Tuning a nanobody against a bacterial EthD domain protein

A helical glycine is the most distinctive residue at this site on a bacterial EthD domain-containing protein. Having no side chain, it lets a binder come right up to the helix backbone. Around it lie valines, several charged residues and a partly hydrophobic strand.

Target sequence: MARLLVMYRTPEDGTAFDRHYADTHIGLAAKMPGLRSYEISEGAVATPGGPADYRLVAILRFDDMAALKAALSSPEGQAAVEDVGRFATGGVDIYMFDDRPAQA

Starting nanobody: QVQLQESGGGLVQAGGSLRLSCTTSGRTSSLKEVSWFRQAPGEEREFVGAIFISVRITYYADSVKGRFTISRDNAKNTFYLQMNSLKTEDTAVYYCAAAEKYPFWEEELYDYWGQGTQVTVSS

Computed backbone of the complex, before any changes:
């Protein structure tokens, strides 16, 4: 499988971030072709030393890296990426990787 | 319909800093992303970093993260690559590239390319 990991850093206005994400962004991202699951963090993102400098972590799953890249290149993926600029005022870290069960 | 020109390359000692510029002209309002790539002799061209035009979100290859920073000027037609803590492995021709849709590191999806500027890091 492949995963898209999106880590949103602390925004200028957390309430505005949360509202836009819930009201608009989730709907746009959920339209991406080939999306198998879409999970987001609940509450604060923690570290051993206290809260992380992240507001929200999103984890999206696709069948493989080719499907993930096709989803990002699609009109739906492009619209979702464009929308990130409307709310992610603190910046974002984006990772893509193949994964497998740790127990084979 | 979009032209890109790099400048600011040169010779610098390891540990030093250098700032590259990419000046854009033409129909630049259609651009979504500007990126930097580099190519060392005998190697494939590799992604260095990118900036989303509309919101200044940046991302970087792991090999340069924390050392390189992409920014743009207030007129929005010049993009900079600030390179700090340079290593001899950073020696390459550096290209700026631009795209009318988000390419997500896929070199073939960049529509416009500059001519390149040489950066040489001596030990």
């Amino acid at each position: 499988m492949a995963r898209l990991l999106v880590m949103y850093r602390t925004p200028e206005d957390g309430t505005a971030f949360d509202r836009h994400y819930a009201d608009t962004h989730i709907g746009l991202a959920a339209k991406m072709p080939g999306l198998r699951s879409y999970e987001i963090s609940e509450g604060a993102v923690a570290t051993p030393g206290g809260p992380a400098d992240y507001r929200l972590v999103a984890i999206l799953r696709f069948d493989d890296m080719a499907a993930l890249k096709a989803a990002l290149s699609s009109p739906e993926g492009q619209a979702a990426v464009e929308d990130v600029g409307r709310f992610a005022t603190g910046g974002v870290d984006i990772y893509m990787f193949d994964d497998r069960p740790a127990q084979a | 319909q979009v032209q890109l020109q790099e400048s600011g390359g040169g010779l610098v000692q390891a540990g030093g800093s250098l700032r590259l510029s990419c000046t854009t002209s033409g129909r630049t309002s259609s651009l979504k992303e500007v990126s930097w790539f580099r190519q060392a002799p005998g190697e494939e061209r590799e992604f260095v970093g990118a900036i989303f035009i509309s919101v200044r979100i940046t991302y970087y290859a792991d090999s340069v993260k924390g050392r390189f920073t992409i920014s743009r000027d207030n007129a929005k037609n010049t993009f900079y690559l600030q390179m700090n803590s340079l290593k001899t492995e950073d020696t390459a021709v550096y290209y700026c590239a631009a795209a009318e849709k988000y390419p997500f590191w896929e070199e073939e999806l960049y529509d416009y390319w500059g001519q390149g500027t040489q950066v040489t890091v001596s030990s």

Numbering is sequential along each chain and follows no antibody scheme. Every structure here, and every gain, loss or tie, is computed rather than measured. Each design is made from the best one so far, called the parent.

At the start, the binder's CDR2 rests Phe52 on target Val81, Val55 on the glycine, Gly85, and Ile57 on Val84 and Val92. CDR3 reaches target Lys69, Leu72, Gln78, Val81, Glu82 and Met96.

The first design, F52I, F104D and E106K, ranks far worse than the start. Both binder phenylalanines lay against target Val81, and Glu106 formed a salt bridge with target Lys69. The variant has no reliable placement, plausibly because it puts an acid on a hydrophobic patch and a lysine beside a lysine.

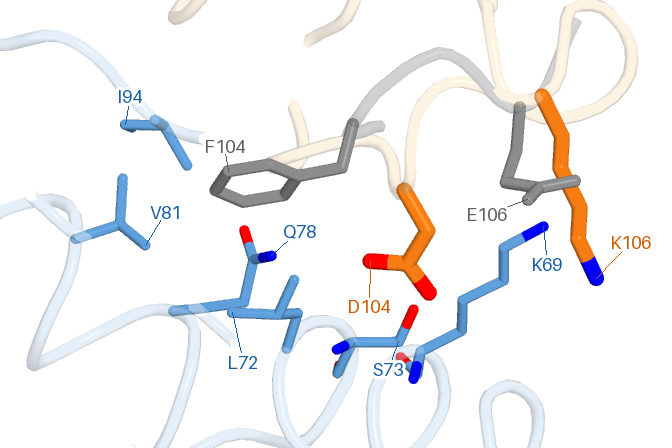
F104D and E106K are overlaid on the parent's pose near target Lys69, Leu72 and Val81, with old side chains gray, new ones orange and target residues blue. The close-ups each come from a single predicted structure, whose polar contacts are dashed; only those that persist from model to model count as bonds in the text.

V55P, I57L, K101R and E106I together rank better and make the new parent. Pro55 extends its reach from target Gly85 to Arg86, and Leu57 adds Gly85 to its contacts with Val84 and Val92. Ile106 trades the salt bridge for packing against target Lys69 and Leu72, while Arg101 only grazes Gln78. In the binder's framework, Asp62 gains a hydrogen bond to target Tyr95 and Lys65 a salt bridge to target Asp93. Broader coverage probably helps, though no one substitution can take the credit.

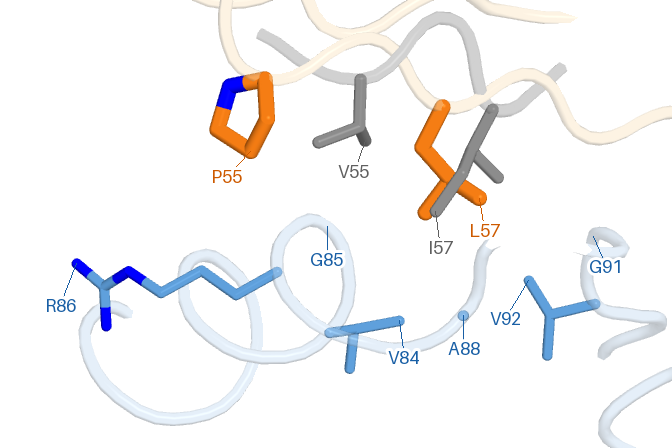
I57L and V55P are shown with target Val84, Gly85, Arg86 and Val92.

With P55L, Y59N, Y102F and E108S, predicted binding is much weaker, and no dependable pose emerges. The parent's Tyr102 hydrogen-bonds to target Glu82, Tyr59 lies on Ile94 and Glu108 pairs with Lys69. Removing a hydroxyl, a ring and a charge may loosen all those places at once.

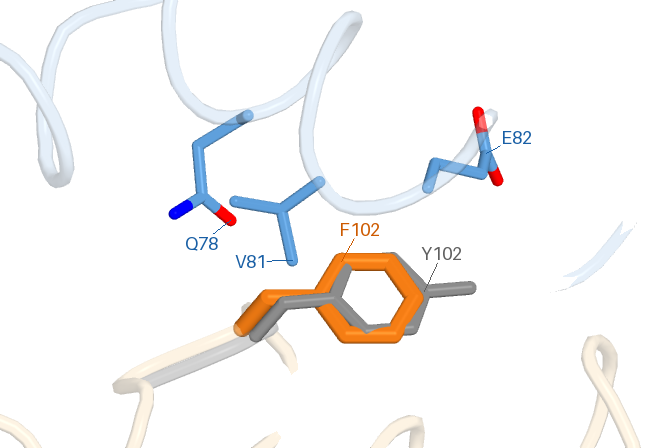
Y102F is overlaid on the parent's pose beside target Gln78, Val81 and Glu82.

P55T, L57I and R101K score far below the parent, leaving the binding position uncertain. Two of these restore starting residues. Since binder Arg101 hardly met the target, the likelier cost is in CDR2, where Pro55 and Leu57 both covered target Gly85.

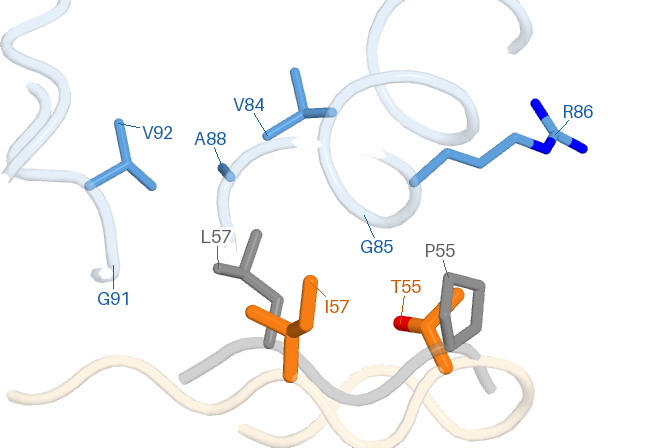
L57I and P55T appear beside target Val84, Gly85, Arg86 and Val92.

The design with F52Y, Y102W, F104I and L109G comes out far behind in the prediction. It alters three binder rings that surrounded target Val81 and removes the leucine that touched target Ser73. That cluster may be sensitive to shape, but there is no trustworthy pose to show which change matters.

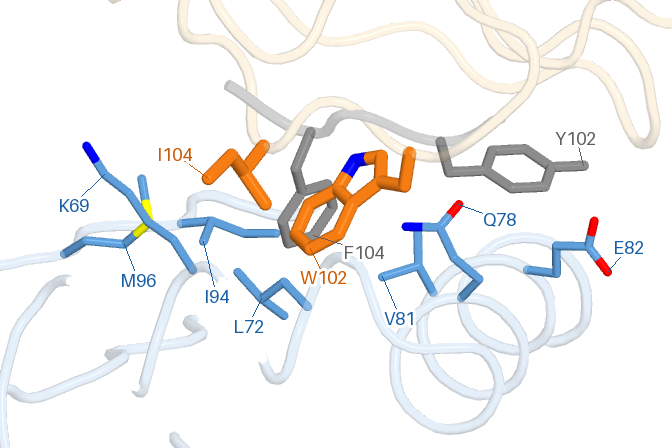
Y102W and F104I are drawn with target Gln78, Val81, Glu82 and Ile94.

E100D with P103A ranks worse. Neither binder position holds a lasting target contact before or after, yet Pro55 loses target Arg86 and Leu57 loses Val84 and Gly85, while Tyr102 gains packing on Gln78. The effect seems indirect, perhaps through a change in CDR3 shape once the rigid proline is gone.

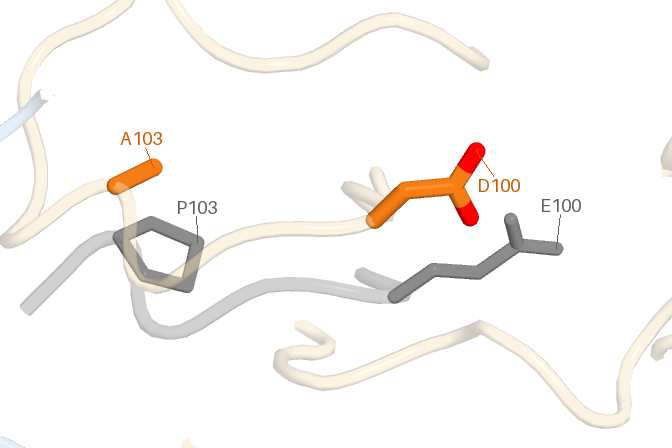
E100D and P103A are shown with no target residue near enough to draw.

Predicted affinity is far lower for F52V, Y59N, R101Y and Y102P, which cannot be placed with confidence. The binder gives up rings that lay on target Val81 and Ile94. Proline also constrains the backbone and lacks an amide hydrogen, which could upset the backbone hydrogen bond from binder position 102 to target Gln78.

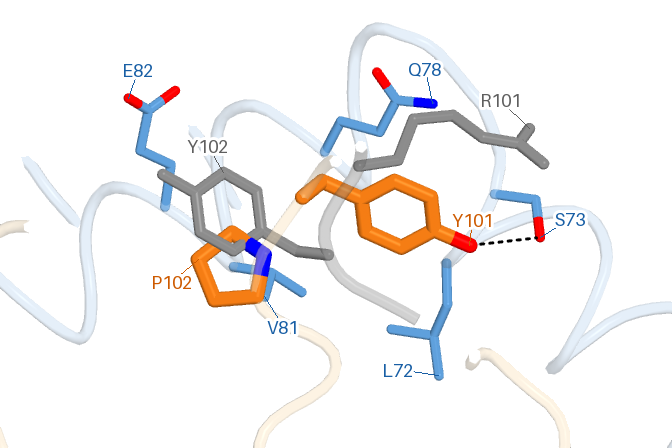
Y102P and R101Y appear near target Gln78, Val81 and Glu82.

Y59W, Y102E and F104T rank far worse, with no settled pose. Binder Tyr102 and Phe104 both covered target Val81. Their replacements are smaller and more polar, and the new glutamate would probably sit uncomfortably close to target Glu82.

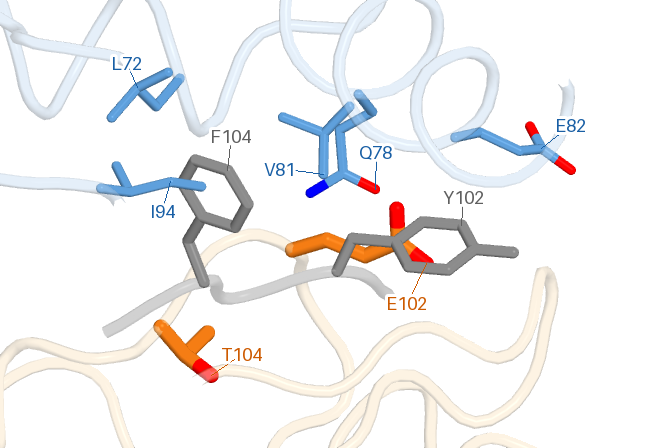
Y102E and F104T are shown with target Val81, Glu82 and Ile94.

L57I, W105F and E108D score far below the parent. Each keeps its chemical class, yet the model finds no convincing arrangement. Isoleucine branches closer to the backbone than the leucine on target Gly85, phenylalanine is smaller than the tryptophan on target Lys69 and Met96, and aspartate has less reach toward Lys69. Any of these could matter.

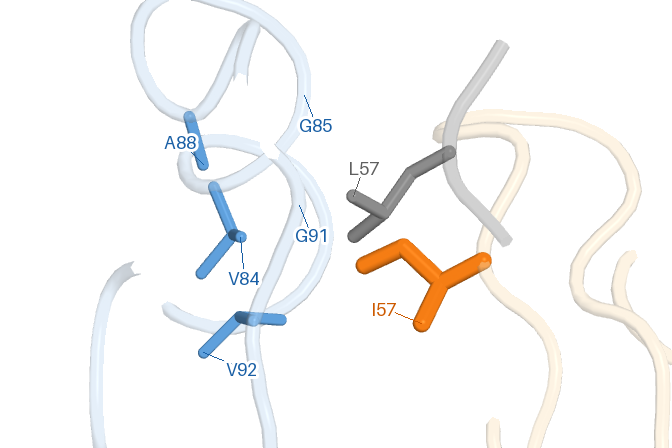
L57I is drawn among target Val84, Gly85 and Val92.

W105V with E108Q comes out ahead in the prediction and becomes the parent. Where binder Trp105 leaned on target Lys69 and Met96, Val105 sits on the strand residues Ile94 and Met96. Gln108 loses the salt bridge and only brushes target Lys69. A better fit of the compact valine against the strand is the likely gain, although it is not tested alone.

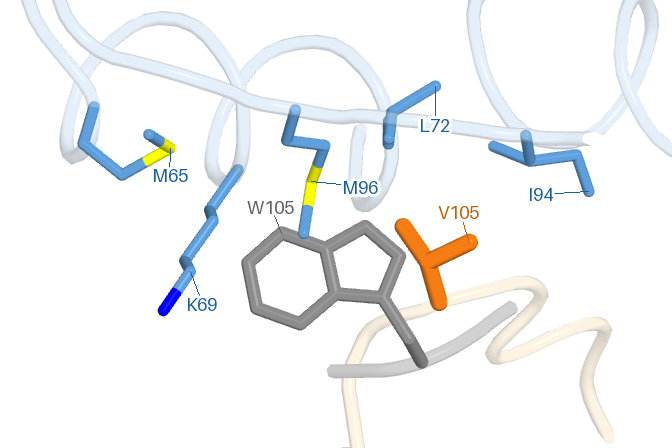
W105V is shown beside target Lys69, Leu72, Ile94 and Met96.

With F52Y, E100D and Q108E, predicted binding is stronger, and all three are carried forward. Binder Tyr52 keeps the ring's contacts with target Val81 and Gly85 and adds a hydrogen bond to the Val81 backbone. Glu108 restores the salt bridge to target Lys69, while Asp100 has no stable contact. Both F52Y and E100D appeared earlier in losing designs, so a poor combination does not rule out its members.

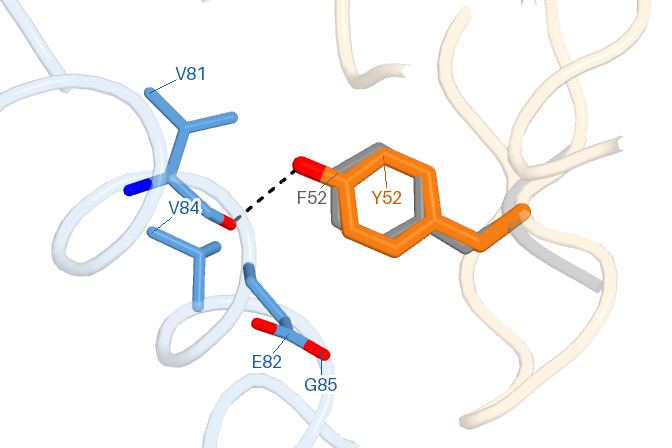
F52Y appears with target Val81, Glu82, Val84 and Gly85.

S30D, Y52G, R56G and I106E rank far worse than this new parent and yield no reliable pose. Binder Ser30 and Arg56 had little or no contact, so suspicion falls on the other two. Gly52 has neither ring nor hydroxyl, and Glu106 puts a charge where isoleucine lay against target Lys69, Leu72 and Met96.

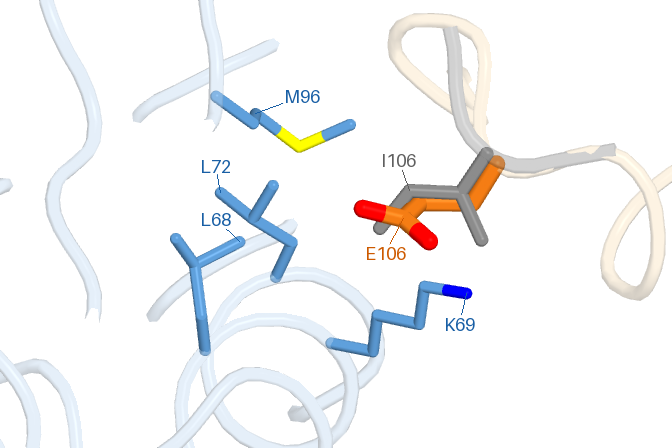
I106E is overlaid on the parent's pose near target Leu68, Lys69, Leu72 and Met96.

Y52F, F104L and L109Q come out far behind in the prediction. Binder Phe52 keeps target Val81 but loses the backbone hydrogen bond and Gly85, and Leu104 exchanges target Ile94 for Leu72. Val105 leaves the target strand, and the Glu108 salt bridge breaks. New hydrogen bonds from Gln109 to target Ser73 and from Tyr102 to Glu82 apparently cannot compensate.

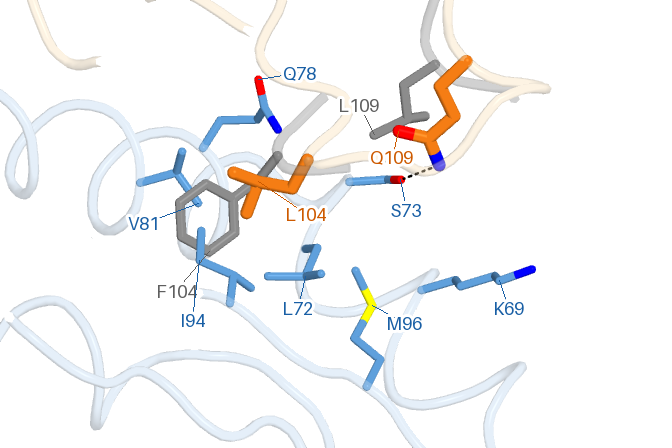
F104L and L109Q are drawn with target Leu72, Ser73, Val81 and Ile94.

For Y52T with Y59R, predicted affinity is much lower. Binder Thr52 makes none of the tyrosine's contacts with the target helix, and Arg59 only skims target Ile94, where Tyr59 covered both Val92 and Ile94. Binder Asp62 also stops packing against target Tyr95. The two broad rings seem to supply surface that these replacements cannot.

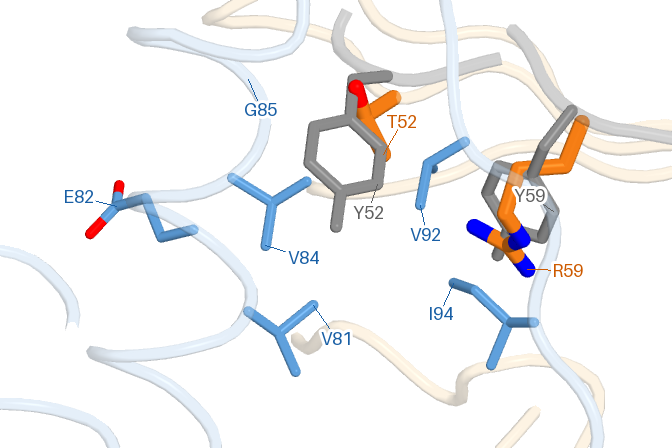
Y52T and Y59R are shown near target Val81, Gly85, Val92 and Ile94.

P55R, Y59M and F104W score below the parent. Binder Met59 retains target Val92 and Ile94, Trp104 adds target Val6 and Val84, and Arg56 gains a salt bridge to target Glu12. However, Val105 loses its strand contacts, perhaps displaced by the larger ring, and Arg55 brings a positive charge near target Arg86. Added contacts do not guarantee a better prediction.

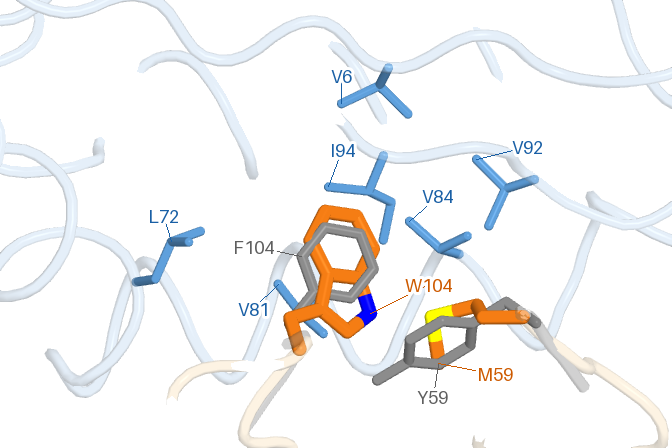
F104W and Y59M appear with target Val6, Val81, Val84, Val92 and Ile94.

V105W with I106E ranks far worse, and its placement is unresolved. Both restore starting residues, removing the aliphatic pair that covered target Leu72, Ile94 and Met96. This fits the earlier gains involving these positions, without separating their contributions.

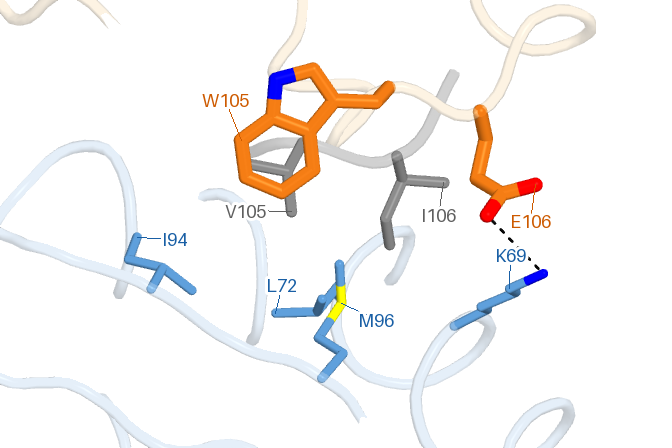
I106E and V105W are drawn beside target Lys69, Leu72, Ile94 and Met96.

Pairing L57I with I106E makes predicted binding far weaker, with no credible pose. Binder Leu57 lay across target Val84, Gly85 and Val92, and Ile106 across Lys69, Leu72 and Met96. Although a glutamate at 106 paired with that lysine in the starting design, the spot appears to prefer nonpolar packing.

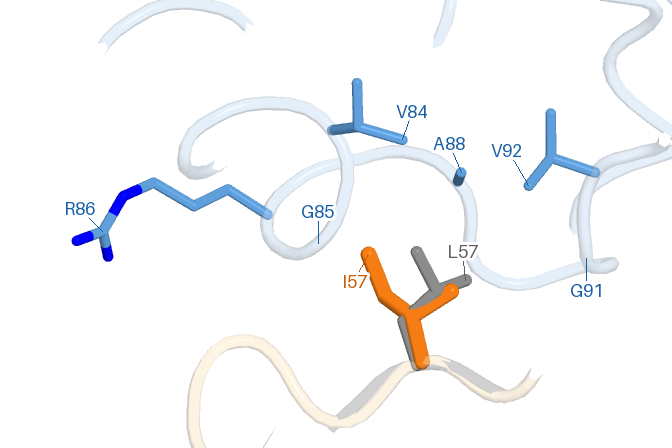
L57I is overlaid on the parent's pose by target Val84, Gly85 and Val92.

L57I, R101S, Y102W and I106L score far below the parent, and the model cannot position the binder reliably. Tryptophan may be too bulky where Tyr102 fitted against target Gln78, Val81 and Glu82. Every design containing L57I has fared badly, which suggests that branching matters there, though other substitutions always accompany it.

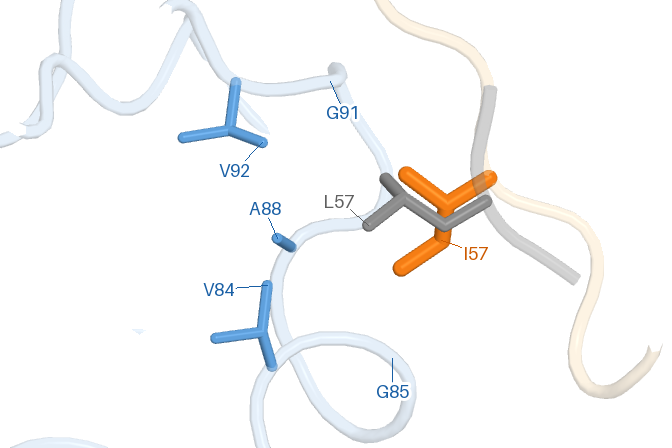
L57I is shown with target Val84, Gly85, Ala88 and Val92.

P55R with I106V ranks about level with the parent, which is kept. Binder Arg55 still touches target Gly85, despite the like charge of nearby Arg86. Val106 holds target Lys69 and Leu72 but drops Met96, and Leu57 picks up Gly91. The tie suggests that the earlier loss with P55R owed more to Y59M or F104W.

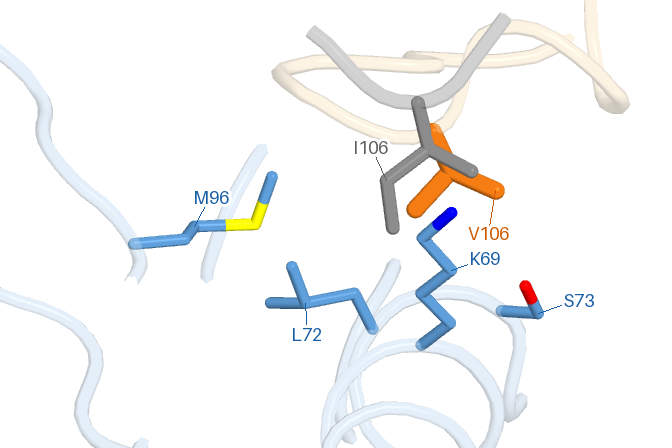
I106V appears beside target Lys69, Leu72, Ser73 and Met96.

The best design overall is the one produced by F52Y, E100D and Q108E. It ranks far better than the start and has a confidently predicted interface. Its net substitutions are F52Y, V55P, I57L, E100D, K101R, W105V and E106I.

Its sequence: QVQLQESGGGLVQAGGSLRLSCTTSGRTSSLKEVSWFRQAPGEEREFVGAIYISPRLTYYADSVKGRFTISRDNAKNTFYLQMNSLKTEDTAVYYCAAADRYPFVIEELYDYWGQGTQVTVSS

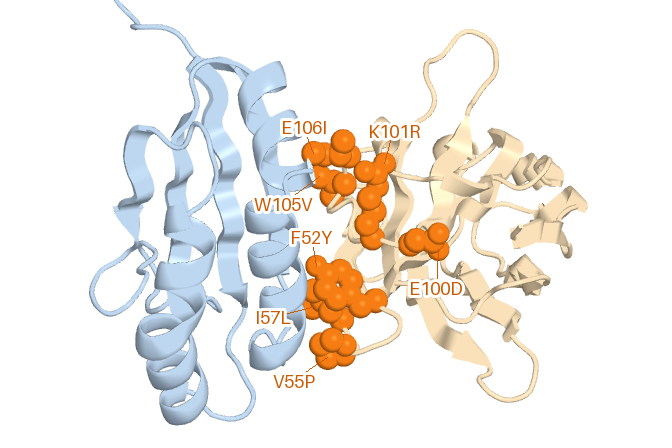
The whole final complex shows the target in pale blue and the binder in pale orange, with side chains that differ from the start as orange spheres.

The predictions favor a binder that covers the target's helical surface and the neighboring strand together. Around target Val81 they favor aromatic rings: Tyr52 with its hydrogen bond to the target backbone, Tyr102 and Phe104. Over target Gly85 they favor Leu57 and Pro55, with arginine apparently tolerated at 55. Target Val92, Ile94 and Met96 suit the ring of Tyr59 and a compact Val105, and target Leu72 suits isoleucine or valine at 106. Polar pairs complete the interface, with binder Glu108 on target Lys69, Asp62 on Tyr95 and Lys65 on Asp93, though the framework pair is never varied.

The predictions disfavor designs that strip or enlarge the rings around target Val81, put acids at binder positions 102, 104 or 106, or return isoleucine to 57. Because every design changes several residues, these preferences are inferred from combinations.